The target was an R body protein from Gammaproteobacteria: MNELTNVGPSTQASLDIIKNASLSGELNKLSGAGKAYQSVSQSTAIAIQDATDNLRNINTMATTAMGVAISQMLATGNVQEFTGIIEAANKMVENGTKNFGEVGSSASDLLEKFPSGGS

The starting binder was a nanobody (VHH) of 116 residues: EVQLVESGGGLVQAGGSLGLSCSASGLHGFVIADGWYRQAPGKQREFVARIFVGEFTDYADTVKGRFTISRDNAKNTVYLQMNSLKPEDTAVYYCSSLPSDGTTYWGQGTLVTVSS

Structure prediction before any mutation:
Amino acid sequence: MNELTNVGPSTQASLDIIKNASLSGELNKLSGAGKAYQSVSQSTAIAIQDATDNLRNINTMATTAMGVAISQMLATGNVQEFTGIIEAANKMVENGTKNFGEVGSSASDLLEKFPSGGS
Amino acid sequence: EVQLVESGGGLVQAGGSLGLSCSASGLHGFVIADGWYRQAPGKQREFVARIFVGEFTDYADTVKGRFTISRDNAKNTVYLQMNSLKPEDTAVYYCSSLPSDGTTYWGQGTLVTVSS
Repeated sequence: MNELTNVGPSTQASLDIIKNASLSGELNKLSGAGKAYQSVSQSTAIAIQDATDNLRNINTMATTAMGVAISQMLATGNVQEFTGIIEAANKMVENGTKNFGEVGSSASDLLEKFPSGGS
Repeated sequence: EVQLVESGGGLVQAGGSLGLSCSASGLHGFVIADGWYRQAPGKQREFVARIFVGEFTDYADTVKGRFTISRDNAKNTVYLQMNSLKPEDTAVYYCSSLPSDGTTYWGQGTLVTVSS
């Protein structure tokens, strides 16, 4: 490190090199944090899309079950079966809606943990 | 072709336990409800237990607390665990399945005999 022992132009060039390397390290850290935030944001959006698709599937199954329940009630008069299917379908939708809300809350909480400086 | 096959029936002493299973093949769509029914000699077939989509269950008053219905969706198999058996539980046990096609299918039945 003979450049550190010379105060003239050679020493200034060495200090500039050290300063630039240090600044490059800070820029790499900021770039890494930005990539981490972007990756988390993309993963979170995918998770919300998946949760939406799951809720849609649950709602379709519930609607189908209710339609079958009505048809069975009309054909057989089995009130206990009809009531049971309707209750099961409603609970399935309620649970799916609750799980979707929890995915949304978790996604929001995760994103809030990442700093947005210099993005 | 839809087939429901019961197994696990047999002779058991009063106070004992027995597990029934019903394996389904050929069903179309998803299962809305599976159930167990029983018919004692000289009596009409009666409801025992039912499990609905989403795994909610319903039981006849005479078996609540003693019988448990469950389902393995991957194997398309429904189970009935019968505990604290009584002689009046003696019957042919039938499984049933209601898939989303709207048709109720029945098994051939398995005999359960509870000796005093």

Residues are numbered sequentially along each chain, not by an antibody scheme. All structures and outcomes here were computed rather than measured.

The site was a helical, largely nonpolar surface. From the binder's CDR1, Phe30 lay against target Met61 and Thr64, and Ile32 against target Ala65, Val68 and Ile85. From CDR2, Arg50, Phe52, Val53 and Phe56 covered a stretch from target Glu81 to Met92. From CDR3, Leu98 and Gly102 met target Gln72.

In the first step, T104D produced weaker predicted binding. Thr104, in CDR3, had only grazed target Gln72, whereas the aspartate placed a negative charge near target Glu81. Repulsion between the two carboxylates was a likely cause.

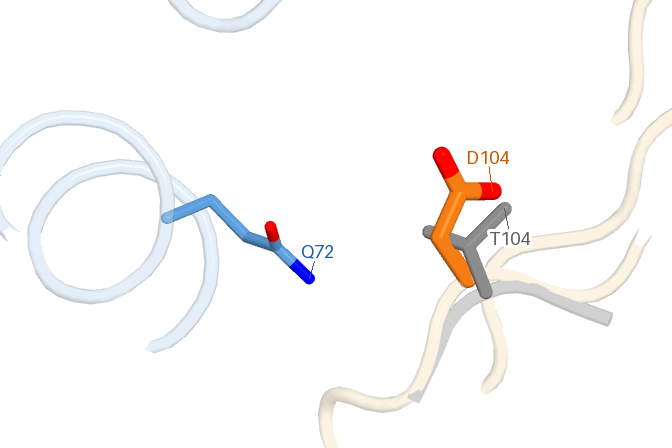
T104D beside target Gln72, with the old side chain gray, the new one orange and the target blue, as in all the close-ups. These views use one predicted model apiece and draw its polar contacts as dashes; the text counts only contacts that most of the models share.

Judged against the starting design, G102R conferred greatly diminished binding in the prediction. Gly102 had hydrogen-bonded to target Gln72 through its backbone, and with arginine the binder could not be placed reliably. That close approach may have depended on glycine's small size or backbone freedom.

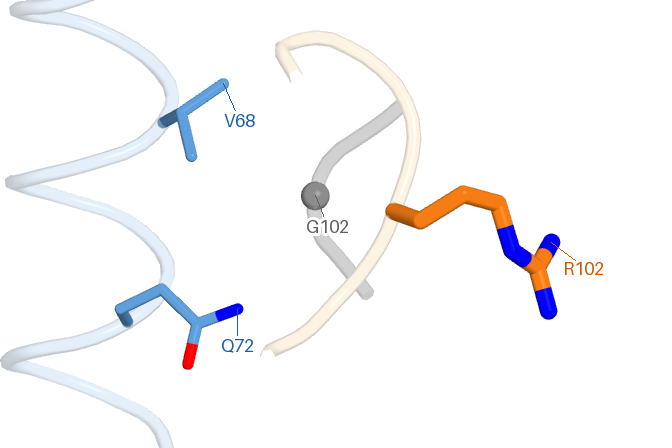
G102R with target Val68 and Gln72.

For F30M, the predicted outcome was a large loss of affinity. Methionine touched target Met61 and Thr64 just as phenylalanine had, so the contacts did not explain the loss. Possibly a broad, rigid ring covered this patch better than a flexible chain.

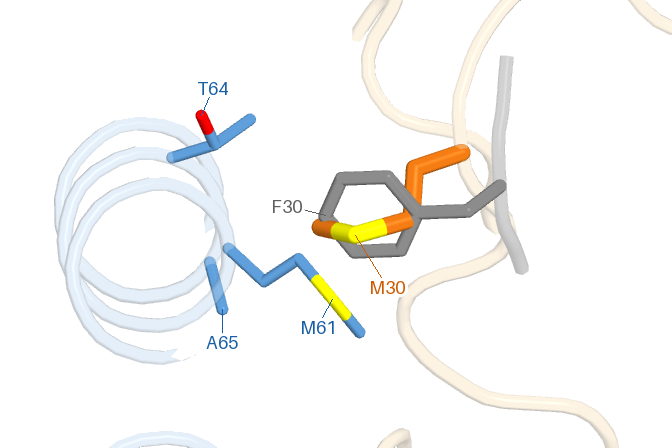
F30M with target Met61, Thr64 and Ala65.

What F52I produced was weaker modelled binding. Phe52 had rested on target Gly84, Ile85 and Ala88, and isoleucine no longer reached Gly84. Binder Ala33 gained contact with target Ile85, while binder Leu98 lost target Gln72. Glycine leaves a shallow hollow on a helix, which a flat ring probably filled better than a branched chain.

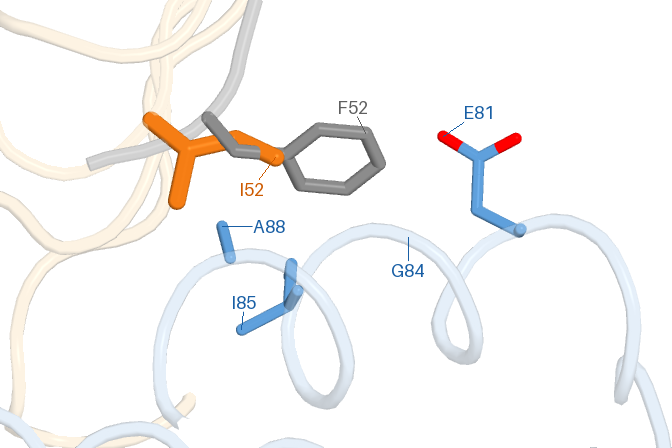
F52I with target Glu81, Gly84, Ile85 and Ala88.

Compared with the starting design, R50H conferred improved predicted binding. Arg50 had lain against target Glu81, and histidine touched both Glu81 and Gln80. Elsewhere, binder Ala33 met target Ile85, and the binder's framework joined in: Tyr37 hydrogen-bonded to Asn78 in a target loop, and Phe47 settled against target Gln80. Arginine might seem the natural partner for glutamate, but the compact ring may have let this face of the nanobody sit closer. R50H was carried forward.

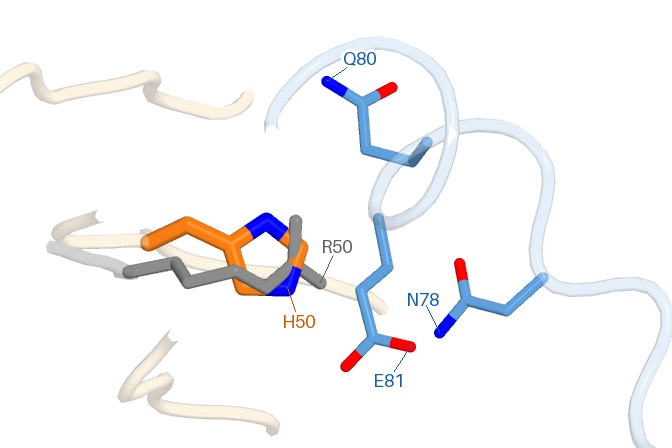
R50H with target Asn78, Gln80 and Glu81.

For F30E, made on the R50H design, the computed outcome was a large loss of affinity. The ring that had covered target Met61 and Thr64 gave way to a carboxylate, and no dependable arrangement of the complex emerged. Burying a charge is costly, and this patch apparently offered nothing in return.

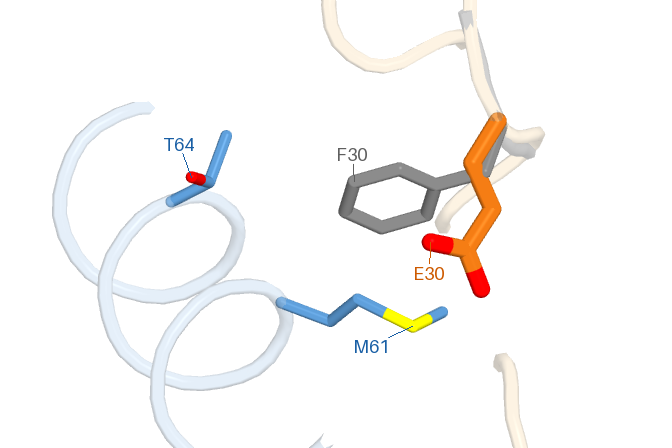
F30E laid onto the earlier design's pose, with target Met61 and Thr64.

T104D, tried again with His50 present, produced much weaker predicted binding. In this design Thr104 hydrogen-bonded to target Gln72, and the aspartate variant could not be positioned with confidence. The mutation probably cost more this time because there was a hydrogen bond to lose, besides the nearby charge of target Glu81.

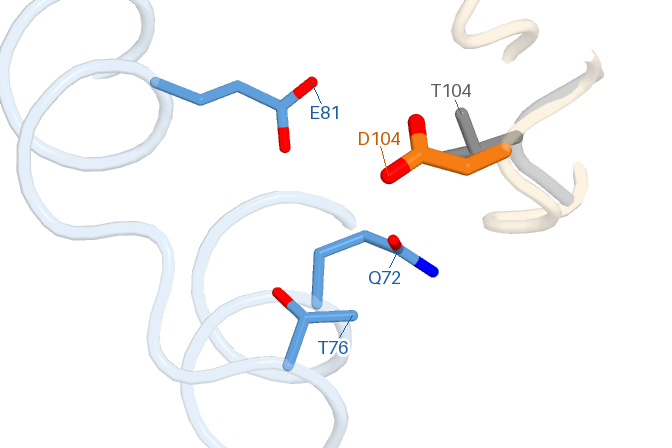
T104D laid onto the earlier design's pose, with target Gln72, Thr76 and Glu81.

Judged against the best design so far, L98I conferred sharply diminished modelled binding. Leu98, in CDR3, had touched target Val68 and Gln72, but isoleucine met target Phe82 instead. Binder Tyr37 lost its hydrogen bond to target Asn78, and binder Phe47 and Asp58 both lost target Gln80. Moving the side chain's branch nearer the backbone seemed enough to shift how the binder sat.

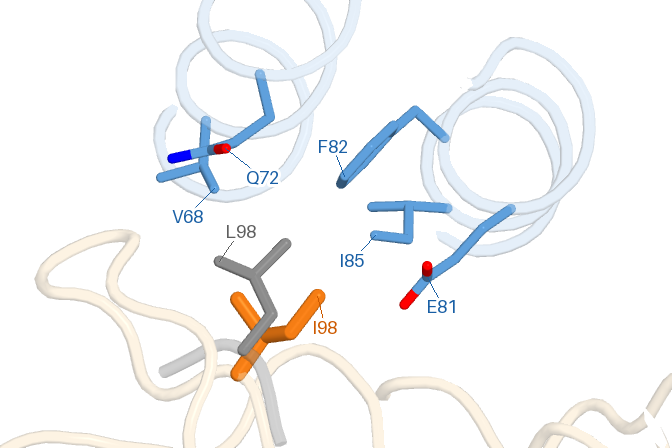
L98I with target Val68, Gln72, Glu81, Phe82 and Ile85.

For F52P, the prediction was a large loss of affinity. The ring over target Gly84, Ile85 and Ala88 was gone, and the binder's placement became uncertain. Proline offers little surface, restricts the backbone and lacks an amide hydrogen, so it may also have distorted CDR2.

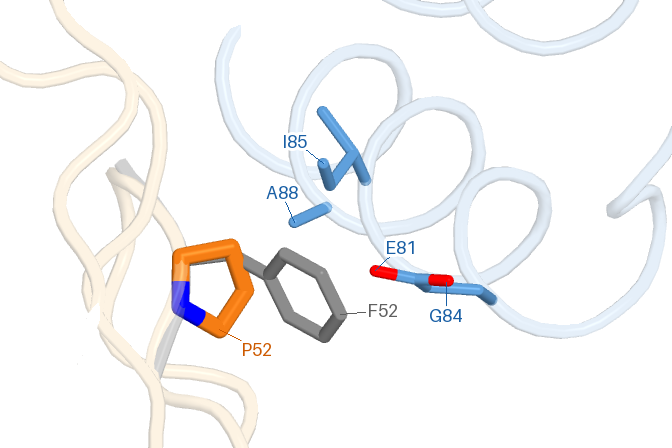
F52P with target Glu81, Gly84, Ile85 and Ala88.

What G54F produced was much weaker computed binding. Gly54, in CDR2, had only brushed target Met92. Phenylalanine reached target Ile58, Met61 and Met92, but binder Val53 lost its own contact with Met92. The ring may have displaced its neighbour or strained a turn that needed glycine, at a cost the added contacts could not repay.

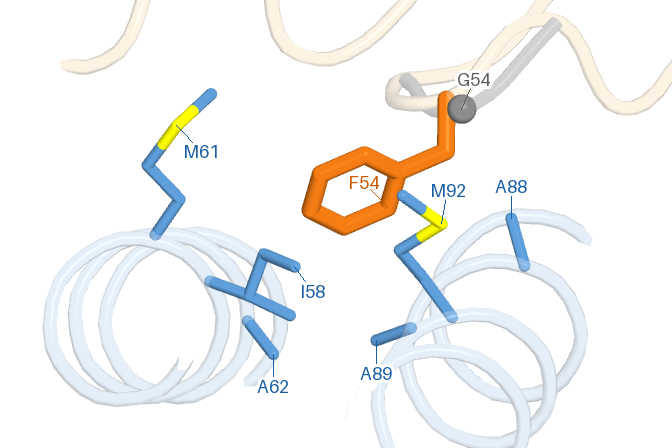
G54F with target Ile58, Met61, Ala62, Ala88, Ala89 and Met92.

Set against the best design so far, V53F conferred improved predicted binding. Valine had touched only target Met92, whereas phenylalanine also reached target Ala65, Ala88 and Ala89. Binder Phe56 gained contact with target Met92 as well. The small alanines plausibly formed a nonpolar recess with room for a ring. V53F was carried forward, and later steps began from R50H+V53F.

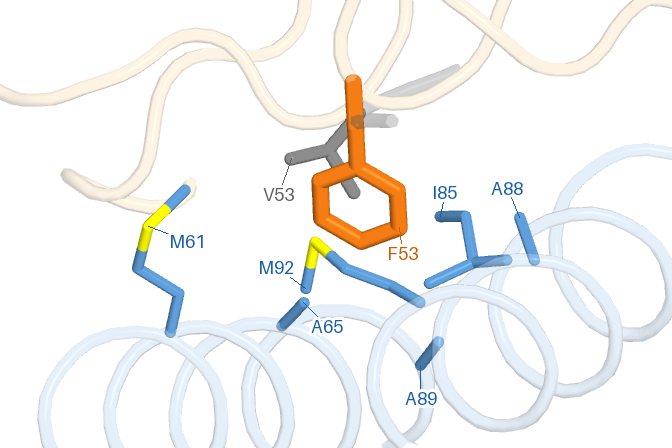
V53F with target Met61, Ala65, Ile85, Ala88, Ala89 and Met92.

For F56R, the expected outcome was a large loss of affinity. Phe56, in CDR2, had lain across target Ala88, Lys91 and Met92, and the arginine variant gave no trustworthy complex. Losing the nonpolar ring and bringing a positive charge toward target Lys91 could both have contributed.

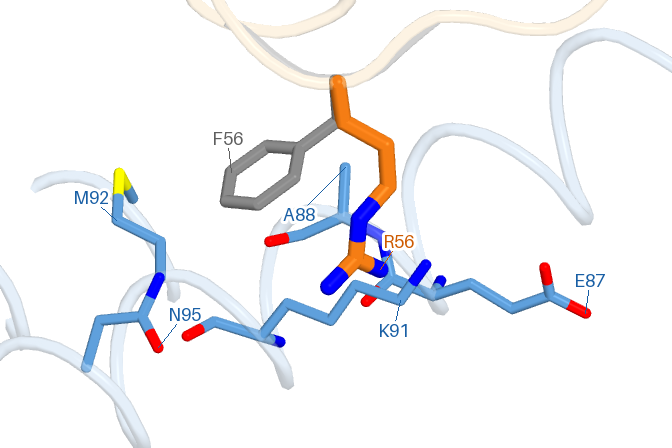
F56R laid onto the earlier design's pose, with target Glu87, Ala88, Lys91, Met92 and Asn95.

I32Y produced far weaker predicted binding. Ile32 had bridged target Ala65, Val68 and Ile85, and tyrosine gave up Ile85. Binder Phe30 also lost target Thr64, binder Tyr37 its bond to target Asn78, and binder His50 its contact with target Gln80. Such scattered losses suggested that the larger side chain had wedged the surfaces apart.

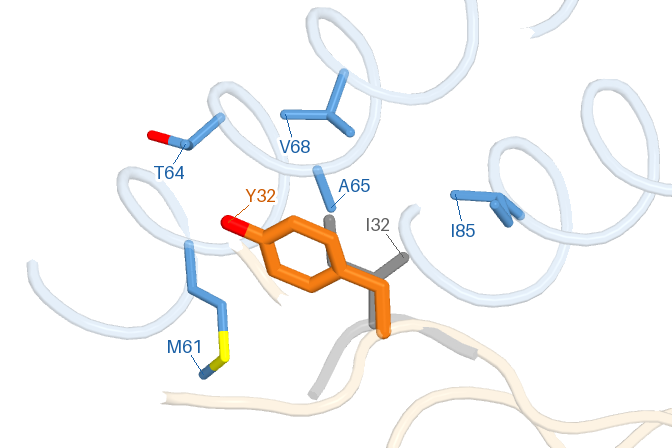
I32Y with target Met61, Thr64, Ala65, Val68 and Ile85.

Relative to the best design so far, F53L conferred greatly diminished computed binding. Leucine kept target Ala88, Ala89 and Met92 but fell short of Ala65. Binder Phe52 gained target Glu81, while binder Tyr37 and His50 lost target Asn78 and Gln80, respectively. Neither valine nor leucine spanned the recess, so the ring's reach probably mattered more than nonpolar character alone.

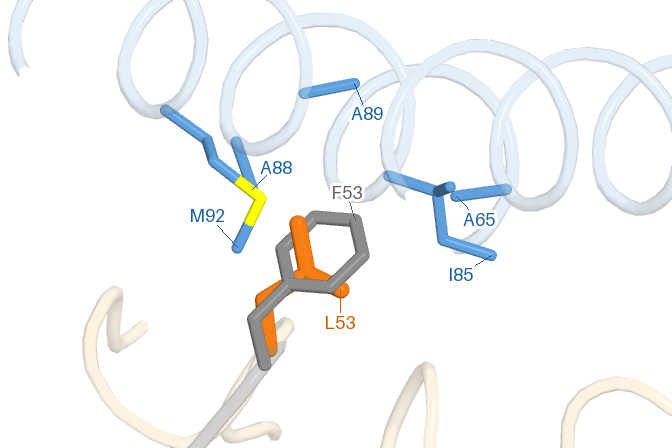
F53L with target Ala65, Ile85, Ala88, Ala89 and Met92.

For F52L, the predicted outcome was a loss of affinity. Like isoleucine earlier, leucine held target Ile85 and Ala88 but missed Gly84. Binder Tyr37 lost its bond to target Asn78, and binder Phe47 and His50 parted from target Gln80. The agreement between the two isomers strengthened the inference that this spot suited a flat ring.

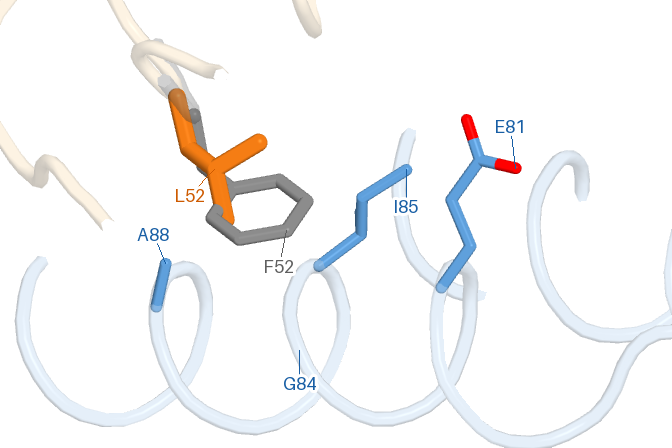
F52L with target Glu81, Gly84, Ile85 and Ala88.

What I32V produced was essentially unaltered modelled binding. Valine, one carbon shorter, kept target Ala65 and Ile85 and let go of Val68, with no other contacts disturbed. That particular contact therefore appeared dispensable. The mutation brought no advantage, and Ile32 stayed.

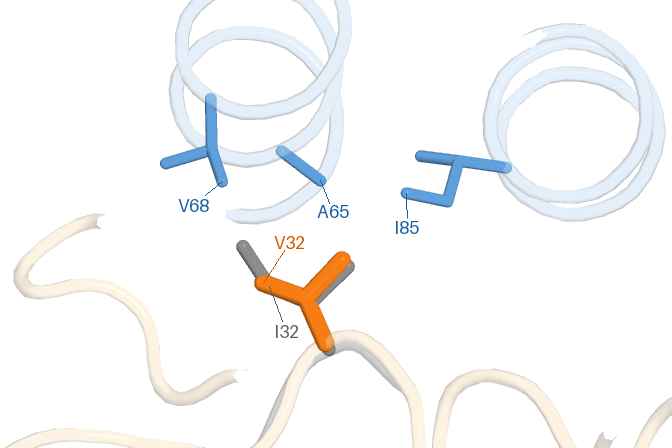
I32V with target Ala65, Val68 and Ile85.

Judged against the best design so far, I32W conferred severely diminished predicted binding. Isoleucine had fitted among target Ala65, Val68 and Ile85, but with tryptophan the binder found no convincing position. Together with the tyrosine and valine results, this pointed to a space too tight for large rings.

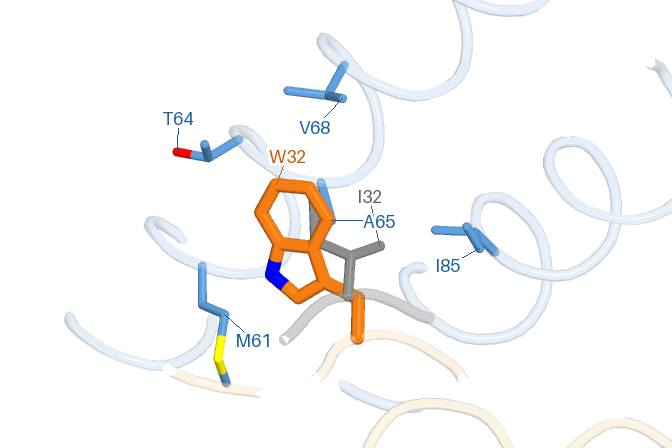
I32W with target Met61, Thr64, Ala65, Val68 and Ile85.

For T104I, the computed outcome was a loss of affinity. Isoleucine, lacking threonine's hydroxyl, traded the hydrogen bond to target Gln72 for contact with target Phe82. Binder Tyr37 switched its hydrogen bond from target Asn78 to Glu81, and binder Phe47 and His50 lost target Gln80. Since aspartate had also fared poorly, the position seemed to prefer an uncharged polar group.

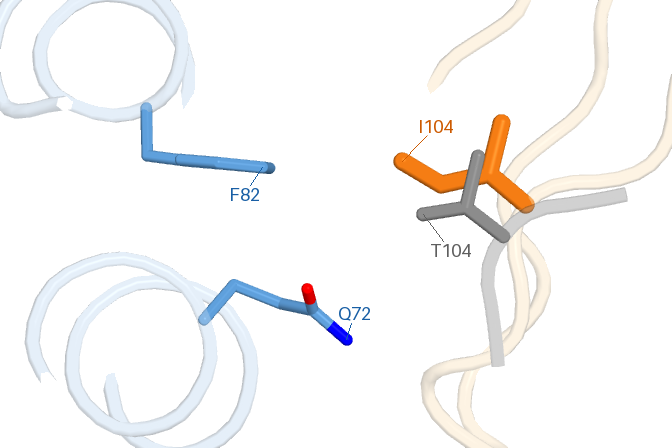
T104I with target Gln72 and Phe82.

The best design overall was R50H+V53F, which had a confidently modelled interface and was predicted to bind far better than the start. Its sequence was: EVQLVESGGGLVQAGGSLGLSCSASGLHGFVIADGWYRQAPGKQREFVAHIFFGEFTDYADTVKGRFTISRDNAKNTVYLQMNSLKPEDTAVYYCSSLPSDGTTYWGQGTLVTVSS

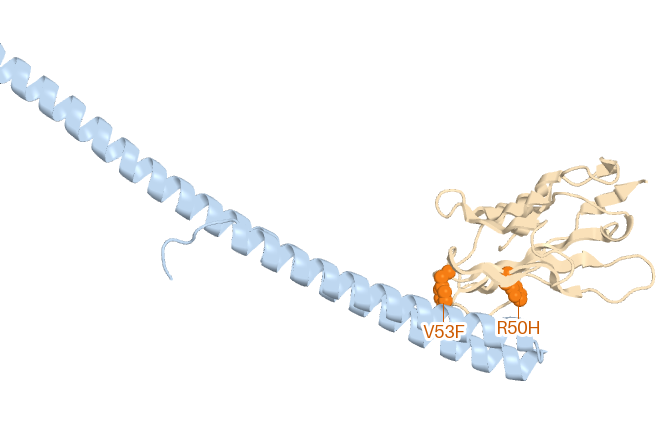
The whole final complex, with the target pale blue, the binder pale orange and the side chains changed by R50H+V53F as orange spheres.

For this target, the predictions favored a nonpolar core matched closely to the shape of the helices. Phenylalanine suited binder position 30 against target Met61 and Thr64, position 52 over target Gly84, position 53 among target Ala65, Ala88, Ala89 and Met92, and position 56 beside target Lys91. Binder position 32 called for a compact branched residue, isoleucine or valine, and position 98 preferred leucine to its isomer.

Around that core, they favored histidine at binder position 50 against target Gln80 and Glu81, with binder Tyr37, Phe47 and Asp58 engaging target Asn78 and Gln80, and binder Gly102 and Thr104 hydrogen-bonding to target Gln72. The binder changes they disfavored were charged or aliphatic replacements for the interface phenylalanines, proline at 52, large rings at 32, bulky side chains in place of Gly54 or Gly102, and an acidic or purely nonpolar residue at 104.